# Mutants of a minibinder against a Hymenobacter DUF7674 protein

The target is a DUF7674 domain-containing protein from Hymenobacter.

Target sequence: MTSSSETATLLLESFPELGAELQVPATRQSLYRQLSCFATFTREAAEAGQLALLKRCFEVADRLLRQGDAYLARAIENVYLHCLHLDGSTYGNQLARQLMPSRLYQTYHYPHTTMLP

Starting binder sequence: MAEKLSDEELKLIHKALYEGKGELSEEEQAKVFSLLWGVLKPEELEKLVDIFTEFYDEYKEAKKKGEDVDKVYEKVKKKLNQ

Modelled complex:
């Protein structure tokens, strides 16, 4: 299980290009900023047509969702997927449908409510 | 399948998927789009992207070191033909 405190390290290992942003102290201390940064990086890969990079981004996000602690899993849904902004176009919707792993896609397409029984 | 794509087309896709469409002319971008979304079946597109993604780290490392990225292309091509 991946702790939310390990997120910045895993993102740096997976995407060295994020090093400068993830090493900013405010970002290192904020899961919200880390995942917002990652969502922007993912969206830029999609816009640039870098589909291999995009698929890798989805794979890492899916890993964090499936293998992260409860706090990290909620942050993937509520920060990363929320900030992704792929659903504003037919092309972005096709990318999500075709390239996201199934658990990530189901979370993206059917977000949970905060309402509990 | 890789058999639907010429070597020239596959090299163009290789450049687009790893480096981005901005490295391509408008004509080349239109051709890549047509190949990925018009010619390939959805399962073929998924397989192609999965294979390119499998070698993504090797590509990035080679590019960062200034090494010959065509070696990565040949590995991708070989895997696509399996």
């Amino acid at each position: 299980m991946t702790s939310s405190s390990e997120t910045a390290t895993l993102l740096l290992e997976s995407f060295p290009e994020l090093g400068a942003e993830l090493q900013v102290p405010a970002t290192r201390q904020s899961l919200y900023r880390q995942l917002s940064c990652f969502a922007t990086f993912t969206r830029e890969a999609a816009e640039a047509g870098q589909l291999a990079l995009l698929k890798r981004c989805f794979e890492v996000a899916d890993r964090l969702l499936r293998q992260g602690d409860a706090y990290l899993a909620r942050a993937i849904e509520n920060v990363y997927l929320h900030c992704l902004h792929l659903d504003g176009s037919t092309y972005g919707n096709q990318l999500a449908r075709q390239l996201m792993p199934s658990r990530l896609y189901q979370t993206y397409h059917y977000p949970h409510t905060t309402m509990l029984p | 399948m890789a058999e639907k794509l010429s070597d020239e087309e596959l090299k163009l896709i290789h450049k687009a998927l790893y480096e981005g469409k901005g490295e391509l002319s408008e004509e080349e971008q239109a051709k890549v789009f047509s190949l990925l979304w018009g010619v390939l079946k959805p399962e073929e597109l998924e397989k192609l992207v999965d294979i390119f993604t499998e070698f993504y780290d090797e590509y990035k490392e080679a590019k960062k070191k200034g090494e010959d990225v065509d070696k990565v292309y040949e590995k991708v091509k070989k895997k696509l033909n399996q």

All structures and binding outcomes described here are computed predictions rather than measurements.

## Valine 49 to leucine

If valine 49 to leucine is introduced into helix 3 of the binder, binding is predicted to weaken. Leucine is one carbon larger and branches farther from the backbone. Neither the starting design nor the mutant is placed reliably on the target, so no contact explains the loss.

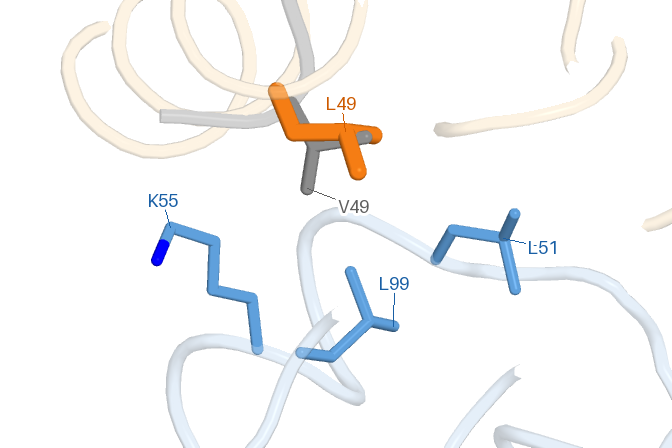
Valine 49 to leucine, with the old side chain gray, the new one orange and target Leu51, Lys55 and Leu99 blue. The close-ups each come from a single predicted structure, whose polar contacts are dashed; the text follows the consensus of the predictions, so the two can differ.

## Valine 49 to methionine

Predicted binding after valine 49 to methionine is reduced, again without a dependable model of the complex. Both replacements are longer than valine, which may mean that this position suits a compact side chain.

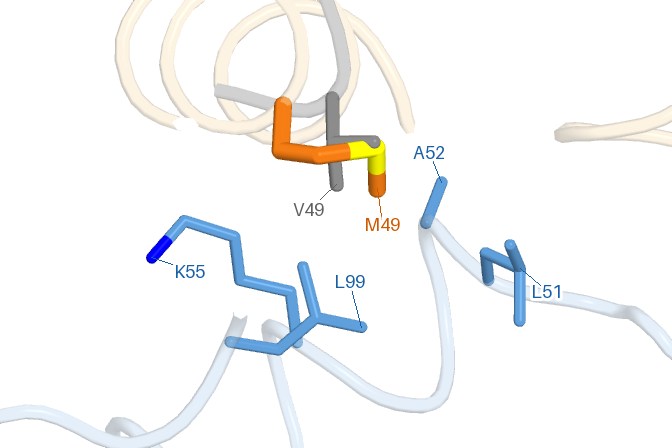
Valine 49 to methionine, with target Leu51, Ala52, Lys55 and Leu99.

## Alanine 16 to glycine and lysine 21 to methionine

Introducing alanine 16 to glycine and lysine 21 to methionine decreases the computed affinity. Glycine may loosen helix 1 of the binder, while methionine removes a loop charge. The binding geometry remains uncertain, and the two effects cannot be separated.

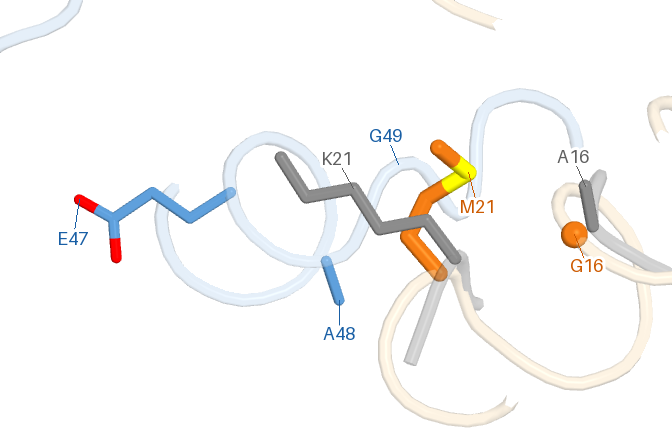
Alanine 16 to glycine and lysine 21 to methionine, with target Glu47, Ala48 and Gly49.

## Leucine 17 to phenylalanine

Swapped into the starting design, leucine 17 to phenylalanine leaves predicted binding about the same. The mutant does adopt a defined orientation, in which Phe17 of helix 1 lies against target Tyr32, Arg33 and Val79 and forms a backbone hydrogen bond with target Ser30. These contacts bring no clear advantage, and the mutation is not kept.

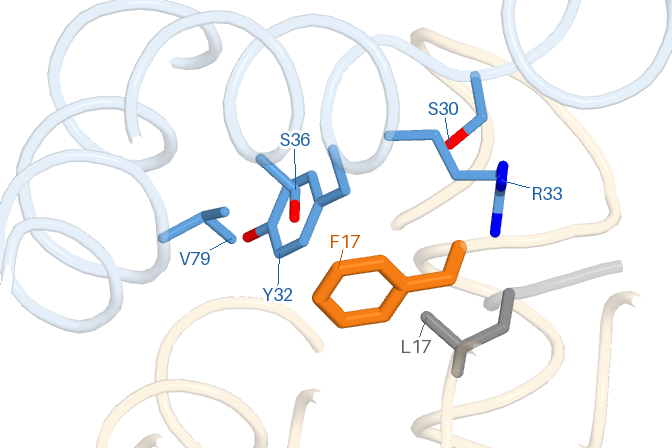
Leucine 17 to phenylalanine, with the old binder laid onto the new pose beside target Ser30, Tyr32, Arg33, Ser36 and Val79.

## Alanine 16 to methionine and phenylalanine 33 to tyrosine

Modelling suggests that alanine 16 to methionine with phenylalanine 33 to tyrosine greatly enhances recognition of the target. The previously uncertain complex becomes well defined: binder Met16 in helix 1 rests on target Gly49, and binder Tyr33 in helix 2 meets target Tyr91. A long, flexible methionine could cover the backbone that glycine leaves exposed, but either mutation may account for the gain. Both are carried forward.

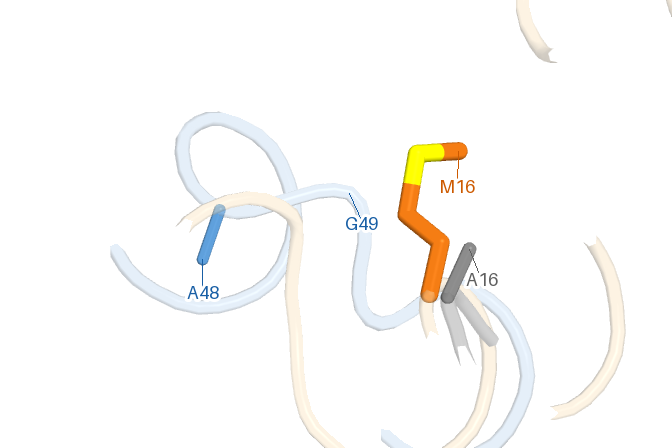
Alanine 16 to methionine, with target Ala48 and Gly49.

## Aspartate 57 to lysine

The aspartate 57 to lysine mutant is expected to bind far worse than the best design so far. Binder Asp57, in helix 3, forms a salt bridge with target Arg56. Lysine still touches that arginine but probably repels it, and binder Thr53 loses a backbone hydrogen bond to the same residue. New hydrogen bonds from binder Tyr18 and Tyr56 to target Gln50 and Glu17, respectively, do not compensate.

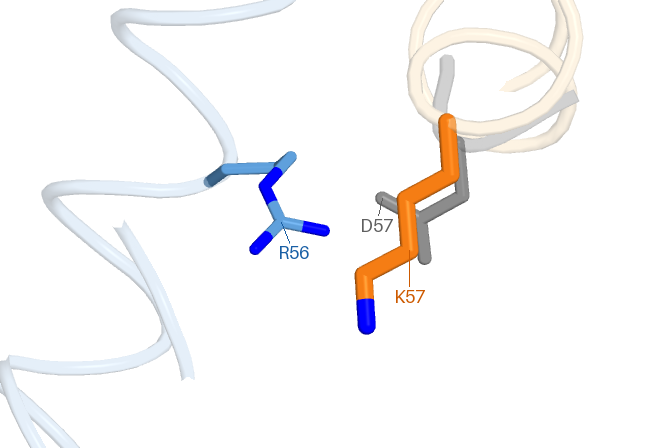
Aspartate 57 to lysine, with target Arg56.

## Leucine 17 to phenylalanine alongside Met16 and Tyr33

If leucine 17 to phenylalanine is introduced into the best design so far, predicted binding weakens sharply. Binder Leu17 contacts target Leu51 and makes backbone-to-backbone hydrogen bonds with target Leu51 and Ala52, whereas the mutant has no settled position. The ring may obstruct this close approach, which would explain why a mutation that is neutral in the starting design is costly here.

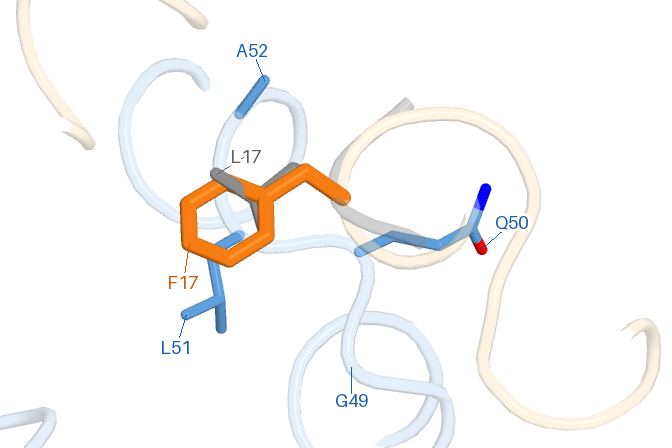
Leucine 17 to phenylalanine, with target Gly49, Gln50, Leu51 and Ala52.

## Glutamate 46 to glycine and tyrosine 56 to arginine

Computed binding after glutamate 46 to glycine and tyrosine 56 to arginine is greatly reduced. In binder helix 3, Glu46 lies against target Gln98, and Tyr56 covers target Ala52 and Leu53. The mutant cannot be placed reliably. Glycine may destabilize the helix, and arginine may suit the nonpolar patch poorly, but neither is tested alone.

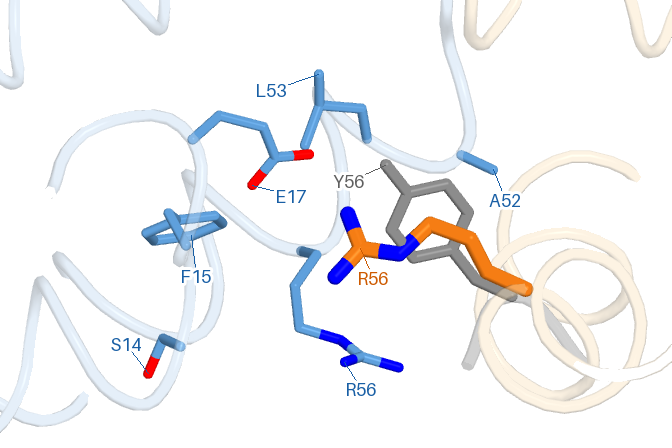
Tyrosine 56 to arginine, with the mutant laid onto the earlier pose near target Glu17, Ala52, Leu53 and Arg56.

## Glutamate 19 to arginine and proline 42 to arginine

Introducing glutamate 19 to arginine and proline 42 to arginine strongly decreases predicted affinity. Binder Glu19 in helix 1 and Pro42 in helix 3 only graze target Gln50 and Gln98, respectively, yet the mutant loses its defined orientation. Such marginal contacts do not explain so large an effect.

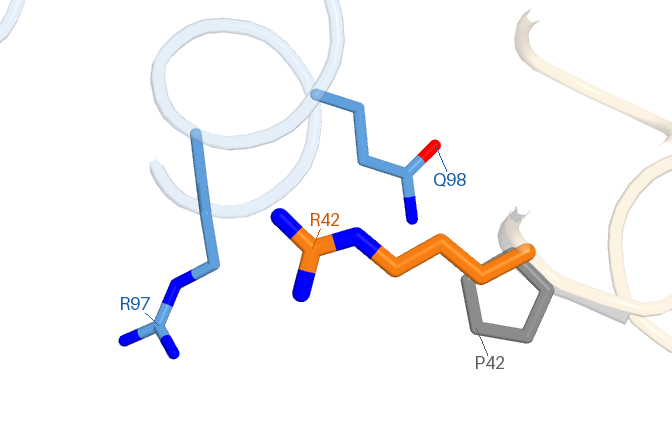
Proline 42 to arginine, with target Arg97 and Gln98.

## Lysine 21 to isoleucine and tyrosine 33 to arginine

Swapped into the best design so far, lysine 21 to isoleucine and tyrosine 33 to arginine severely impair modelled binding. Binder Lys21 hydrogen bonds to the backbone of target Glu47 and Ala48, and binder Tyr33 leans on target Tyr91. Isoleucine has no side-chain donor and arginine no aromatic ring, so either could contribute to the loss of a well-defined complex.

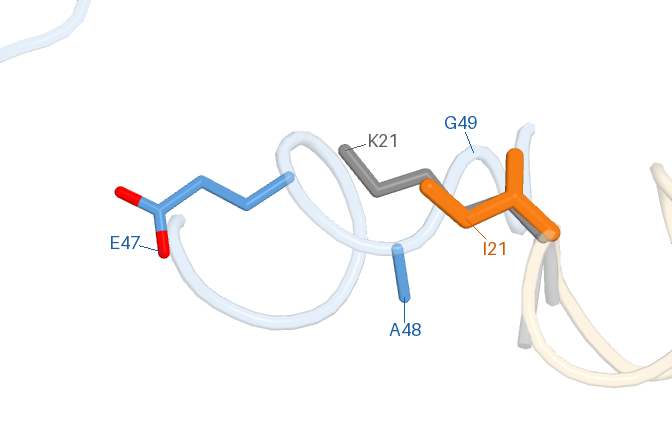
Lysine 21 to isoleucine, with target Glu47, Ala48 and Gly49.

## Tryptophan 37 to leucine

Modelling suggests that tryptophan 37 to leucine enhances recognition. In binder helix 2, leucine keeps the contacts that tryptophan makes with target Tyr91, Gln94 and Leu95, while binder Tyr33, Leu36 and Leu45 now also reach target Leu95. The smaller side chain plausibly lets its neighbors close around this hydrophobic residue. The mutation is carried forward.

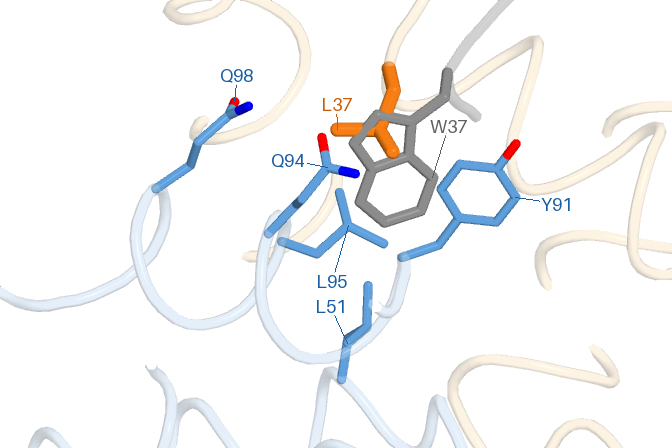
Tryptophan 37 to leucine, with target Leu51, Tyr91, Gln94, Leu95 and Gln98.

## Leucine 45 to isoleucine and threonine 53 to aspartate

The mutant combining leucine 45 to isoleucine and threonine 53 to aspartate is expected to bind far worse. In binder helix 3, Leu45 contacts target Leu95 and Gln98, while Thr53 lies against target Lys55 and Arg56, with a backbone hydrogen bond to the latter. Although aspartate might seem suited to those positive charges, the mutant has no reliable placement. Altered packing or a less stable helix could be responsible, through either mutation.

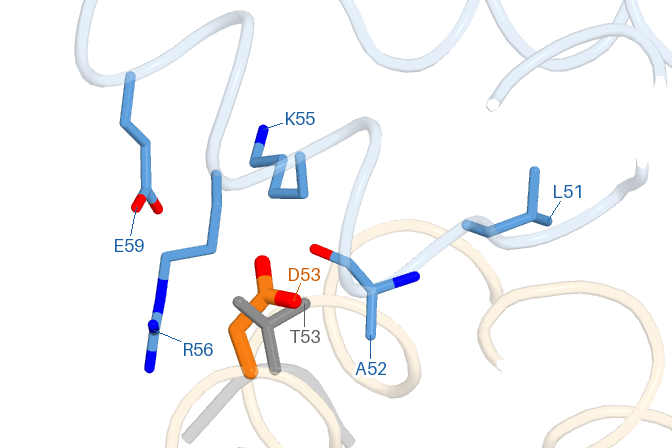
Threonine 53 to aspartate, with the mutant laid onto the earlier pose near target Leu51, Ala52, Lys55, Arg56 and Glu59.

## Glutamate 19 to alanine and aspartate 57 to glutamate

If glutamate 19 to alanine and aspartate 57 to glutamate are introduced, binding is predicted to weaken greatly. The binder's position becomes uncertain. Glutamate keeps the charge of binder Asp57 but may be too long for the salt bridge with target Arg56. However, both mutants that replace binder Glu19 fare badly, so it may matter more than its slight contact with target Gln50 implies.

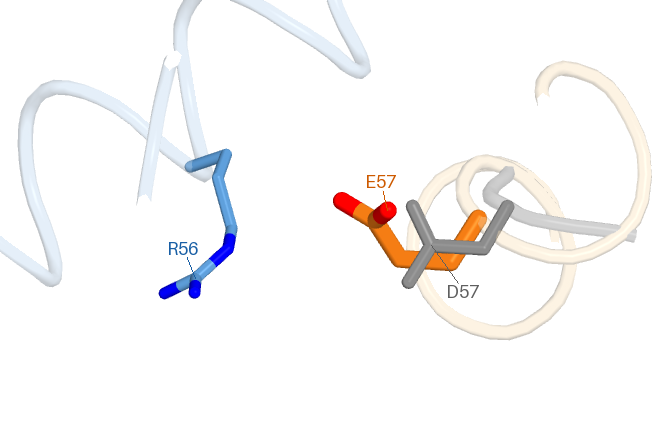
Aspartate 57 to glutamate, with target Arg56.

## Leucine 17 to alanine

Predicted binding after leucine 17 to alanine is improved. Alanine preserves the backbone hydrogen bonds with target Leu51 and Ala52 and still touches Leu51, which binder Met16 now reaches as well. Together with the phenylalanine result in this binding geometry, this suggests that position 17 works mainly through its backbone and that bulk interferes. The mutation is carried forward.

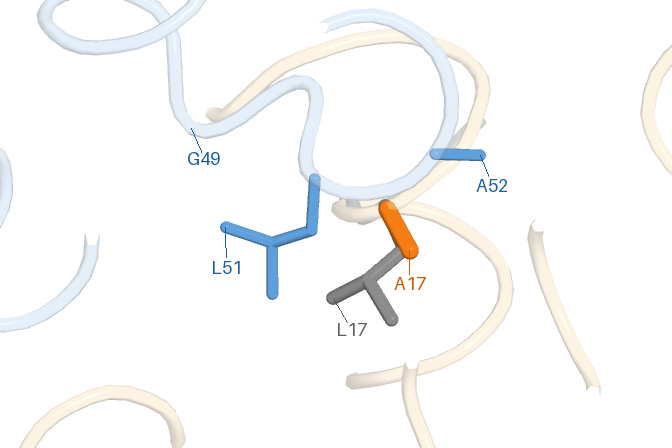
Leucine 17 to alanine, with target Gly49, Leu51 and Ala52.

## Methionine 16 to phenylalanine

Introducing methionine 16 to phenylalanine greatly decreases the computed affinity. Both side chains touch target Gly49 and Leu51, so the contacts do not explain the difference. A rigid ring may fit this surface less well than flexible methionine.

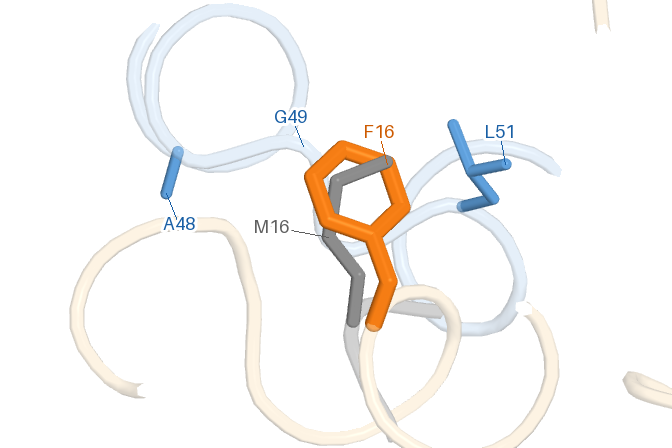
Methionine 16 to phenylalanine, with target Ala48, Gly49 and Leu51.

## Leucine 36 to methionine

Swapped into the best design so far, leucine 36 to methionine impairs predicted binding. This helix 2 residue keeps its contact with target Leu95 and extends to target Leu51, but binder Met16 and Ala17 lose their packing against Leu51. The longer side chain may compete with helix 1 for that surface.

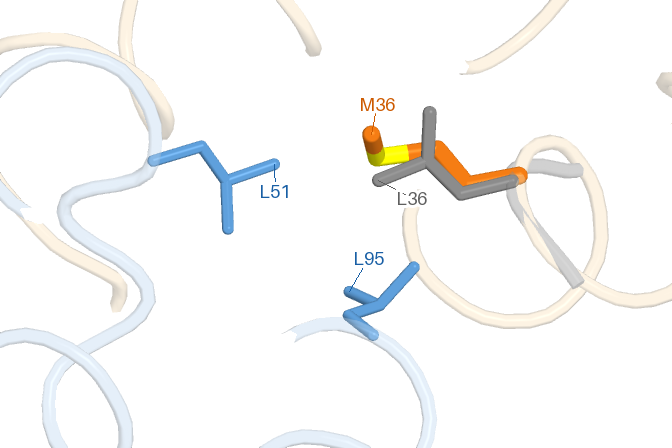
Leucine 36 to methionine, with target Leu51 and Leu95.

## The best design and what the predictions favor

The best design overall carries alanine 16 to methionine, leucine 17 to alanine, phenylalanine 33 to tyrosine and tryptophan 37 to leucine. It has a confidently modelled interface and is predicted to bind far better than the start.

Final binder sequence: MAEKLSDEELKLIHKMAYEGKGELSEEEQAKVYSLLLGVLKPEELEKLVDIFTEFYDEYKEAKKKGEDVDKVYEKVKKKLNQ

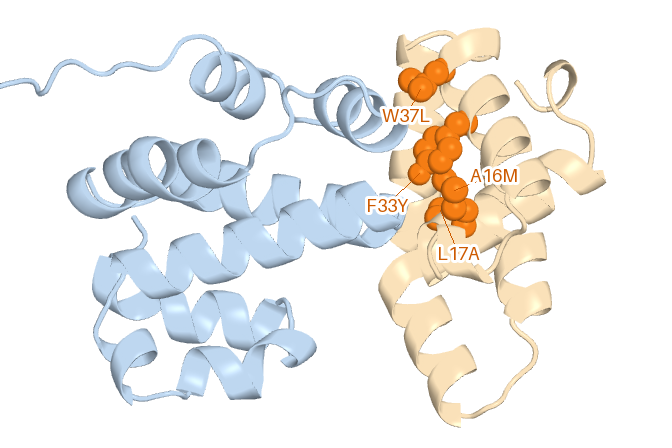
The final complex, with the target pale blue, the binder pale orange and side chains that differ from the start as orange spheres.

The predictions favor closely fitted nonpolar side chains around target Leu51 and Leu95. On the binder, flexible Met16, small Ala17 and compact Val49 meet the former, while Tyr33 and leucines 36, 37 and 45 surround the latter. Binder Tyr33 and Leu37 also cover target Tyr91, and binder Tyr18 and Tyr56 cover target Ala52.

Polar contacts complete the modelled interface. Binder Ala17 and Lys21 hydrogen bond to the target backbone, and binder Asp50, Asp57 and Lys60 form salt bridges with target Lys55, Arg56 and Glu17, respectively, although only the Asp57 bridge is probed by mutation.

The predictions disfavor phenylalanine at binder positions 16 and 17, tryptophan at 37, longer side chains at 36 and 49, and a positive charge at 57. The unfavorable mutations at binder positions 19, 21, 33, 42, 45, 46, 53 and 56 occur only in pairs, so their individual costs remain uncertain.